Engineer: A phenylalanine on a strand of the target, a PRC-barrel domain-containing protein, lies among the leucines and isoleucines of our starting nanobody's binding loops.

The target sequence is MRNHMKTTFGQEILTRKVVDAAGDLLGHLADFSVDMDTGDIVAILVVTESGLDPNELPWPTTDGLLAIPVEEVATIGSVIELSS

The starting nanobody is QVQLVESGGGLVQAGGSLRLSCAASGYTDSILVIGWFRQAPGKEREGVAAMIWISGRPLYADSVKGRFTISRDKGKNTVYLQMDSLKPEDTATYYCAAERGLGSISRGAQWGQGTQVTVSS

Backbone model:
Amino acid sequence: MRNHMKTTFGQEILTRKVVDAAGDLLGHLADFSVDMDTGDIVAILVVTESGLDPNELPWPTTDGLLAIPVEEVATIGSVIELSS
Amino acid sequence: QVQLVESGGGLVQAGGSLRLSCAASGYTDSILVIGWFRQAPGKEREGVAAMIWISGRPLYADSVKGRFTISRDKGKNTVYLQMDSLKPEDTATYYCAAERGLGSISRGAQWGQGTQVTVSS
């Protein structure tokens, strides 16, 4: 029998932190929005950090996730940095 | 780099089924989205289905919703495209593509060689 505990989830447990231009933590990456007609990634979907009200941030929410347009992303690496 | 290997194409009668596979290897930790595109002769390449890597959420073109299912093998860097209720208009070369940056899956850094699907009427 294969060791089930080592291969139990298809969901990644490591999520990248999302910070604003000042380096302040906004939350972590949960998903992307993709335009299937073009194949373009159009937004990142972010679970906001505990204690932040997503309604007080400049970006809309989708199903409770902060939807940040891809144009706002300055760098993508181990941490996602916004340009604003 | 990431290498993508497609398989599973072939000739099938209308109403039939095929299952495509795309095995990803190499530097796969960088993949953000992986998906399937298709191109028929004289047509532009179009998106078919995609999977968001970190969430596992599938996405579908309207033309294939309810007939095609994208899935990922647990514990592997392999995605599948189950194609049911195939129609002659599904005839195309199907390509797997992986996007590793905030760009376009259709213009992603890595593409497979393509696999031919031919649906006879």
């Amino acid at each position: 029998m294969r060791n089930h505990m080592k291969t139990t989830f298809g969901q990644e447990i490591l999520t990248r932190k999302v910070v604003d231009a000042a380096g302040d933590l906004l939350g972590h990456l949960a998903d992307f929005s993709v335009d299937m007609d073009t194949g373009d990634i159009v937004a990142i979907l972010v679970v906001t950090e505990s204690g932040l009200d997503p309604n007080e941030l400049p970006w809309p929410t989708t199903d409770g996730l902060l939807a940040i347009p891809v144009e706002e992303v300055a760098t993508i690496g181990s941490v996602i940095e916004l340009s604003s | 780099q990431v290498q993508l290997v497609e398989s599973g194409g072939g000739l099938v009668q209308a109403g039939g089924s095929l299952r495509l596979s795309c095995a990803a290897s190499g530097y796969t930790d960088s993949i953000l989205v992986i998906g399937w595109f298709r191109q028929a002769p004289g047509k532009e390449r179009e998106g078919v289905a995609a999977m968001i890597w970190i969430s596992g959420r599938p996405l579908y073109a309207d033309s294939v919703k309810g007939r095609f299912t994208i899935s990922r093998d647990k514990g592997k860097n392999t995605v599948y495209l189950q194609m049911d209720s195939l129609k002659p208009e599904d005839t195309a070369t199907y390509y797997c593509a992986a996007e590793r940056g905030l760009g376009s899956i259709s213009r992603g850094a890595q593409w497979g060689q393509g696999t031919q699907v031919t649906v006879s009427s």

Analyst: That is target F32, numbering each chain sequentially rather than by an antibody scheme. All structures and outcomes here are computed, not measured. Each design is compared with the best so far, the reference.

Engineer: Take W53T, S55K and L59F in the binder's CDR2. W53 grazes target G10, S55 hydrogen-bonds to target D31, and L59 rests on target V34 and M36. Do they hurt or help?

Analyst: They hurt predicted binding, so the start remains the reference. No reliable pose emerges, leaving the cause open.

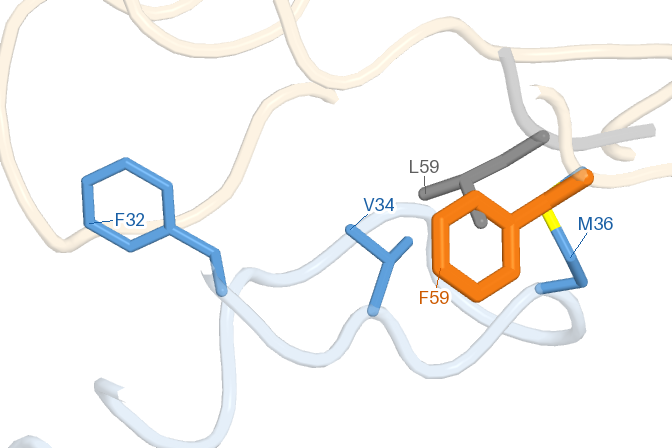
L59F beside target F32, V34 and M36, with the old side chain gray, the new one orange and the target blue. Only one of the repeated predictions is pictured each time, with dashes for its possible hydrogen bonds; some don't hold up in repeat predictions, and the text doesn't count them.

Engineer: Would S55L, with L102W and I105Y in CDR3, beat the reference? S55 bonds to target D31, L102 sits among target F32, I41, I44, V73 and I76, and I105 has no steady partner.

Analyst: Most likely, yes, and this becomes the reference. The modelled pose shifts. Binder W102 keeps those contacts and adds target V70, while Y105 lies against target F9 and I76, hydrogen-bonding to the I76 backbone. Binder L55 trades its hydrogen bond for packing on target L14 and D31. Larger rings plausibly cover this hydrophobic surface better, though the three changes share the credit.

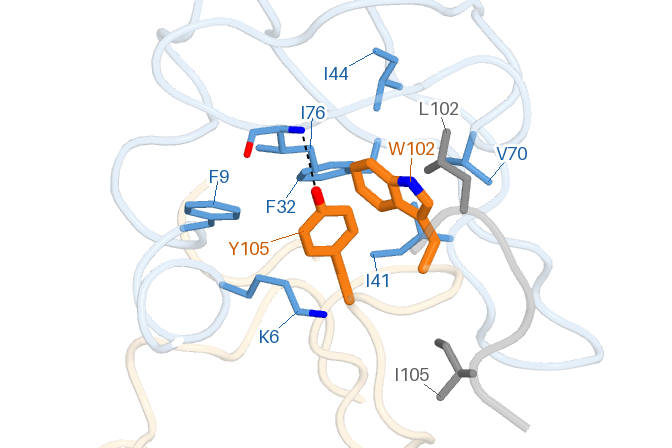
L102W and I105Y with target F9, F32, I41, I44, V70 and I76.

Engineer: Do S30A in CDR1, A50P and I52V improve affinity? S30 has no steady contact, A50 touches target M36, and I52 touches target F32.

Analyst: Yes, predicted affinity improves, and all three carry forward. Binder P50 stays on target M36, while A30 and V52 only brush the target. The contacts don't explain the gain.

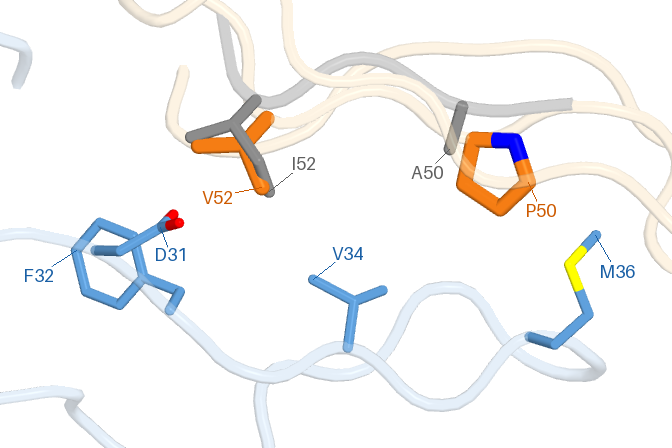
I52V and A50P near target D31, F32, V34 and M36.

Engineer: Are T28Q, I54V and Y105F likely to make it stickier? T28 skims target Q11, I54 meets target Q11 and L14, and Y105 holds target F9 and I76.

Analyst: No, predicted binding is about unchanged, so the reference stays. Binder Q28 has no steady partner, and V54 adds target G10. Binder F105, lacking the hydroxyl, loses the hydrogen bond and lies on target V73, T75 and I76. The new packing may offset that loss.

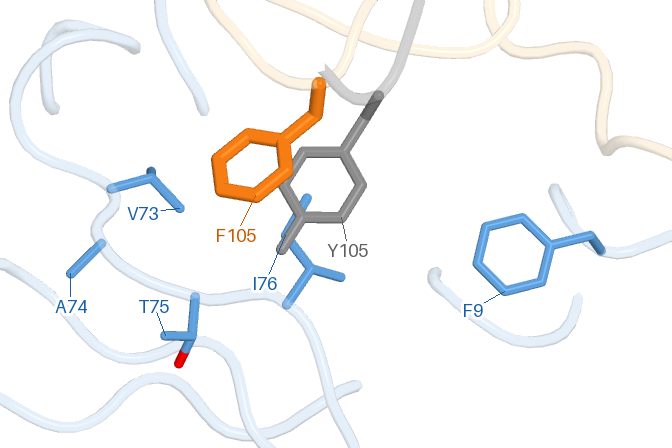
Y105F with target F9, V73, T75 and I76.

Engineer: Stronger or weaker with A30Y, I31L and V33F in CDR1? A30 grazes target G10, I31 has no steady contact, and V33 sits against target V34 and I41.

Analyst: Far weaker in the prediction, with no dependable pose. A ring at binder position 33 may not fit where valine does, but the other changes could be responsible.

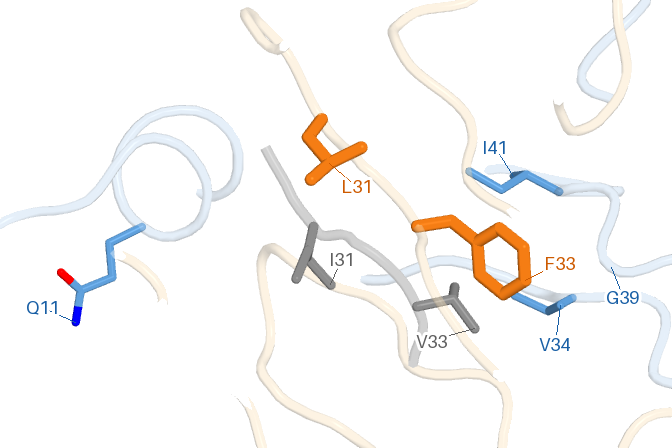
V33F and I31L near target Q11, V34, G39 and I41.

Engineer: Do T28E, V52I and I54Y hurt or help? T28 skims target Q11, V52 brushes target D31, F32 and V34, and I54 rests on target Q11 and L14.

Analyst: They help predicted binding and give the new reference. Binder Y54 covers target G10, Q11 and L14 and hydrogen-bonds to the target F9 backbone. The restored binder I52 packs against target F32, while E28 has no steady contact. Elsewhere, binder G47 gains a backbone hydrogen bond with target M36, and Y105 reaches target T7. Tyrosine probably suits position 54 because it offers both a broad ring and a hydroxyl, though it isn't changed alone.

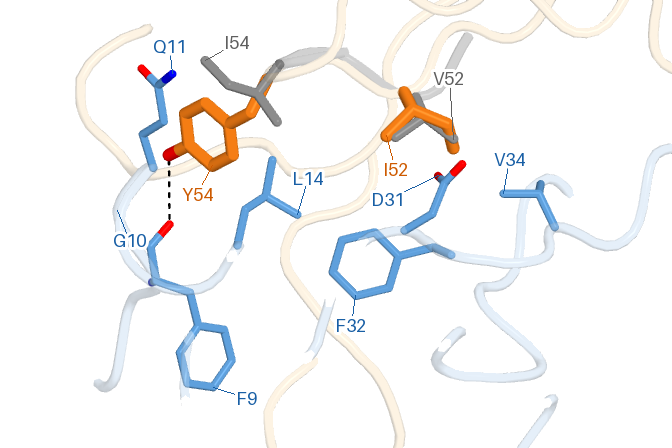
I54Y and V52I with target F9, G10, Q11, L14 and F32.

Engineer: Would A30S, Y54S and L55T outdo the reference? A30 now nestles against target T8 and F9, Y54 spans target F9 to Q11 plus L14, and L55 touches target L14 and D31.

Analyst: Probably not; the prediction falls far short. The pose moves, binder S30 and S54 have no steady contacts, and T55 only grazes target A30. Binder W102 also leaves target F32. Small polar side chains seem unable to replace the lost packing.

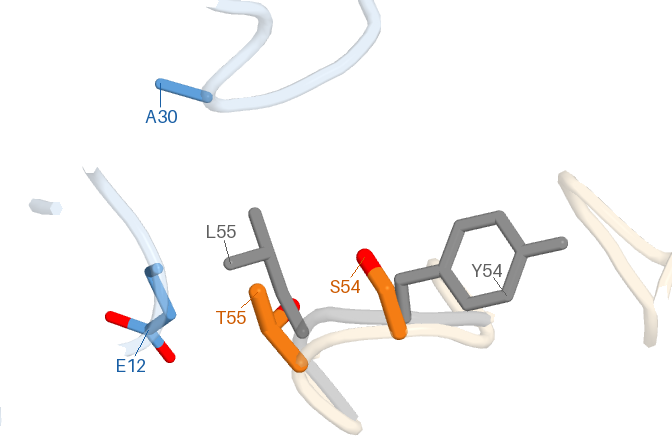
Y54S and L55T near target E12 and A30, with the old binder laid onto the new pose.

Engineer: Do D29E, Y54F and L59N raise affinity? D29 skims target T8, Y54 bonds to the target F9 backbone, and L59 rests on target V34.

Analyst: No, predicted affinity drops sharply. Binder E29 still skims target T8. Binder F54 keeps target G10 and Q11 but loses the hydrogen bond and L14, and N59 only brushes target V34 and M36. Both the missing hydroxyl and a polar amide facing hydrophobic residues could contribute.

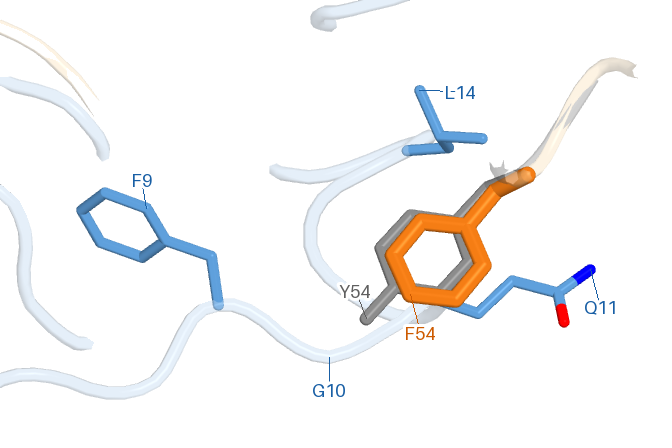
Y54F with target F9, G10, Q11 and L14.

Engineer: Is it likely stickier with P50I, Y54F and G101T? P50 touches target M36, Y54 holds the target F9 backbone, and G101 grazes target I41.

Analyst: No, it is predicted to be much less sticky. The pose shifts, putting binder F54 on target L14 and L29 through F32. Binder I50 adds target V34 and T101 meets target I76, but Y105 leaves target T7 and F9, and the G47 backbone bond goes. The new packing apparently cannot replace those anchors.

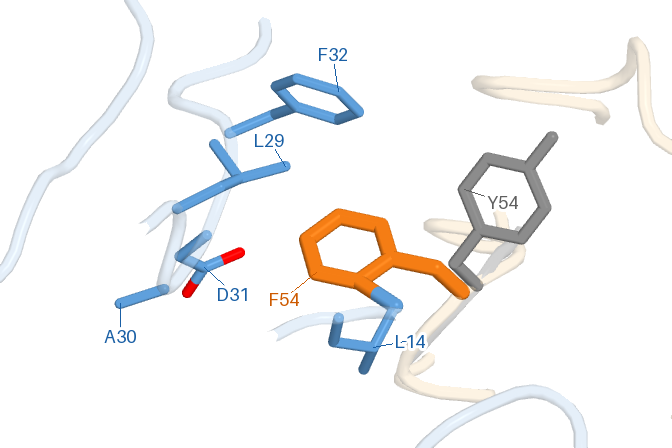
Y54F with target L14, L29, A30, D31 and F32, the old binder laid onto the new pose.

Engineer: Stronger or weaker with E28T, Y54I and Y105I? E28 has no steady partner, while Y54 and Y105 bond to the target backbone at F9 and I76, respectively.

Analyst: Much weaker, as modelled, and no trustworthy pose forms. All three restore starting residues. Isoleucine has neither ring nor hydroxyl, so losing both tyrosines is a plausible cause.

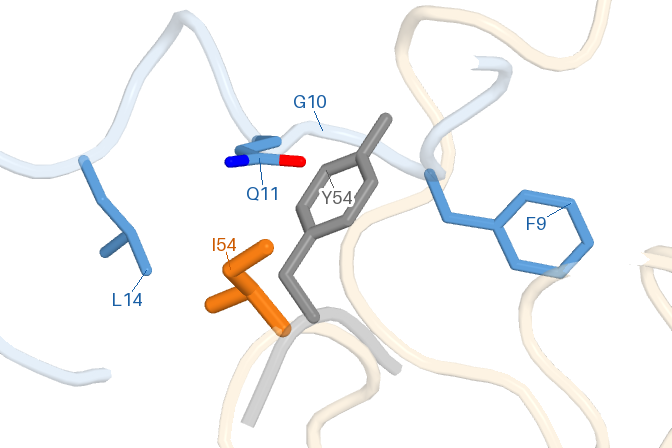
Y54I near target F9, G10, Q11 and L14.

Engineer: Do P50V, Y54K and L59M hurt or help? P50 lies on target M36, Y54 on target G10, Q11 and L14, and L59 on target V34.

Analyst: They hurt predicted binding. Binder V50 and M59 keep those partners, but K54 retains only target L14, and the G47 backbone bond disappears. A flexible lysine probably covers this patch less well than a flat ring.

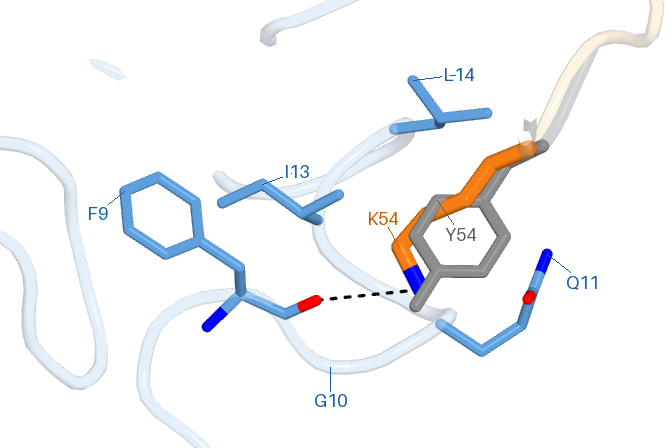
Y54K with target F9, G10, Q11 and L14.

Engineer: Would P50R, Y54F and Y105D beat the reference? P50 touches target M36, Y54 bonds to the target F9 backbone, and Y105 contacts target T7, F9 and I76.

Analyst: Probably not; it is expected to fall well short. Binder R50 gains hydrogen bonds to the target backbone at D35 and M36, but F54 keeps only its packing and D105 has no steady contact. A short, charged side chain seems ill suited to target F9 and I76.

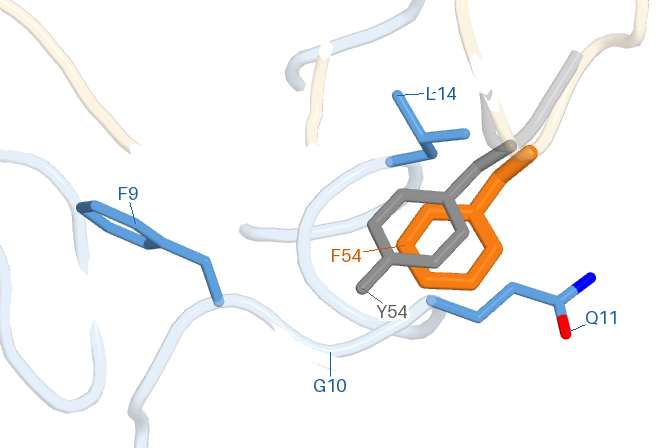
Y54F beside target F9, G10, Q11 and L14.

Engineer: Does affinity improve with L32T, V33I and G101P? Binder L32 sits among target F9, F32 and I41, V33 meets target V34 and I41, and G101 grazes target I41.

Analyst: No, predicted affinity falls steeply, and the pose is unresolved. Threonine may weaken the hydrophobic cluster, isoleucine may crowd it, or proline may distort CDR3.

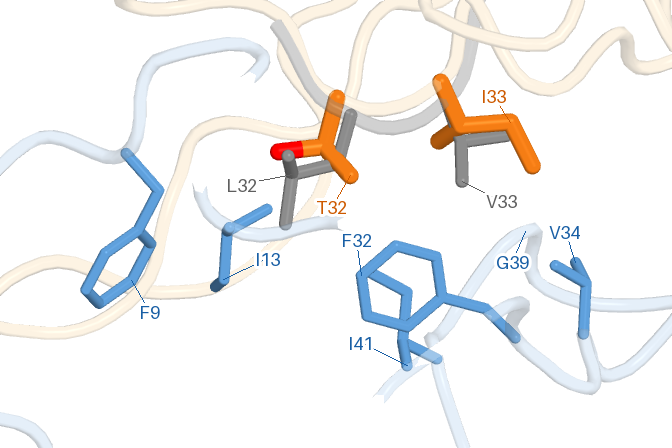
L32T and V33I near target F9, F32, V34 and I41, with the variant laid onto the earlier design's pose.

Engineer: Might D29N, L32V and R100K make it stickier? D29 skims target T8, L32 contacts target F9, F32 and I41, and R100 brushes target F9.

Analyst: No, far less sticky by prediction. Binder V32 keeps the same partners, K100 still brushes target F9, and N29 has no steady contact. Binder R57 loses its hydrogen bond to the target F32 backbone, and Y105 leaves target T7. Valine may fill the space less fully, but the contacts hardly explain so large a drop.

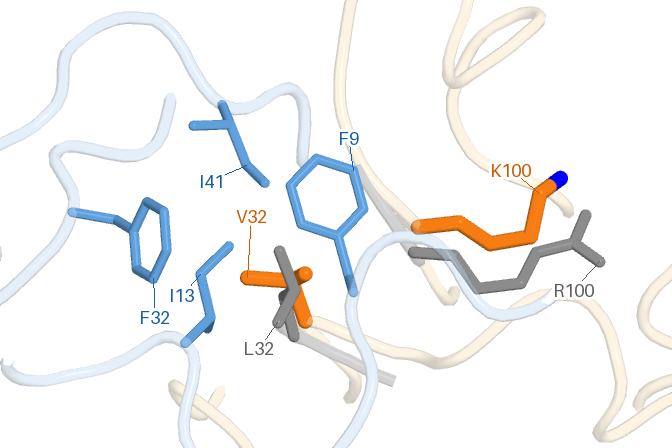
L32V and R100K with target F9, I13, F32 and I41.

Engineer: Stronger or weaker with Y54N, S104E and Y105E? Y54 bonds to the target F9 backbone, S104 grazes target H4, and Y105 contacts target T7, F9 and I76.

Analyst: Far weaker, as computed. Binder N54 bonds to the target G10 backbone instead and touches target L14, while neither glutamate finds a steady partner. A replacement hydrogen bond apparently cannot compensate for two lost rings and added charge.

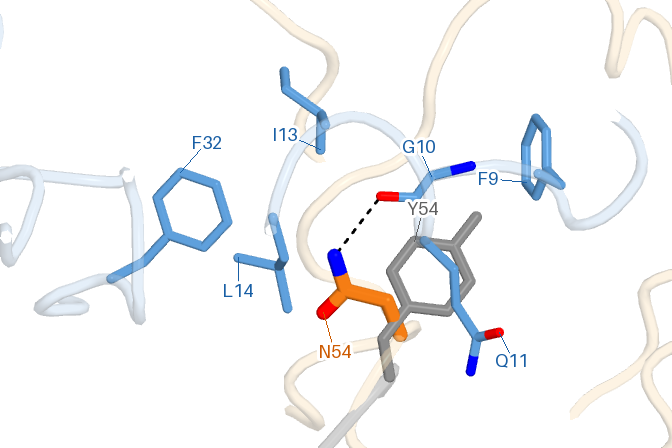
Y54N with target F9, G10, Q11 and L14.

Engineer: Do L32N, Y54N and Y105F hurt or help? All three current residues contact target F9, and binder L32 also touches target F32 and I41.

Analyst: They badly hurt predicted binding. The pose shifts, binder N32 keeps only target I41, N54 skims target Q11 to I13, and F105 lies along target V73 to I76. Since Y105F appears earlier in a design that holds level, the asparagines are the likelier cause.

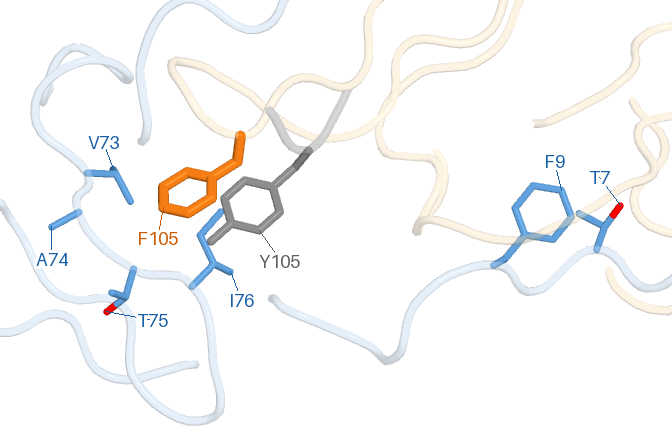
Y105F with target T7, F9, V73, T75 and I76.

Engineer: Which design is best overall?

Analyst: The reference carrying T28E, S30A, A50P, I54Y, S55L, L102W and I105Y. It has a confidently modelled interface and is predicted to bind far better than the start.

Its sequence is QVQLVESGGGLVQAGGSLRLSCAASGYEDAILVIGWFRQAPGKEREGVAPMIWYLGRPLYADSVKGRFTISRDKGKNTVYLQMDSLKPEDTATYYCAAERGWGSYSRGAQWGQGTQVTVSS

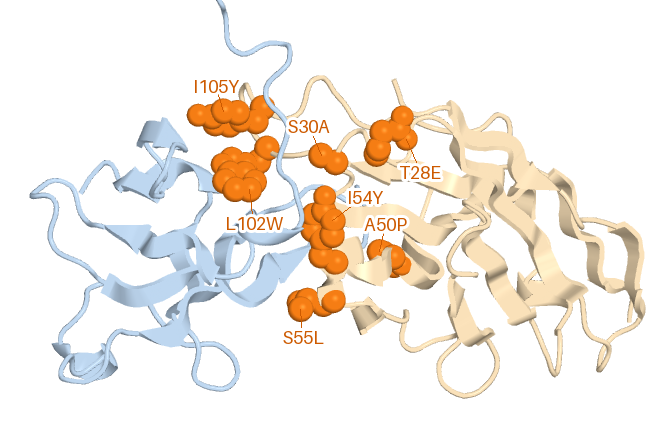
The whole final complex, target pale blue and binder pale orange, with side chains that differ from the start as orange spheres.

Engineer: What does this target want from a binder?

Analyst: The predictions favor hydrophobic packing around target F32 and I41, edged by hydrogen bonds to the target backbone. On the binder, that means tryptophan at 102, leucine at 32, valine at 33 and isoleucine at 52. They favor tyrosines at 54 and 105, bonding to the target backbone at F9 and I76, though phenylalanine at 105 can be tolerated. Binder P50 and L59 cover target M36 and V34, L55 meets target L14, and R57 forms a salt bridge with target D31.

They disfavor shrinking binder position 32, enlarging 33, putting acids at 105 and replacing Y54, even with phenylalanine. Because the changes come in groups, each single-position preference remains an inference.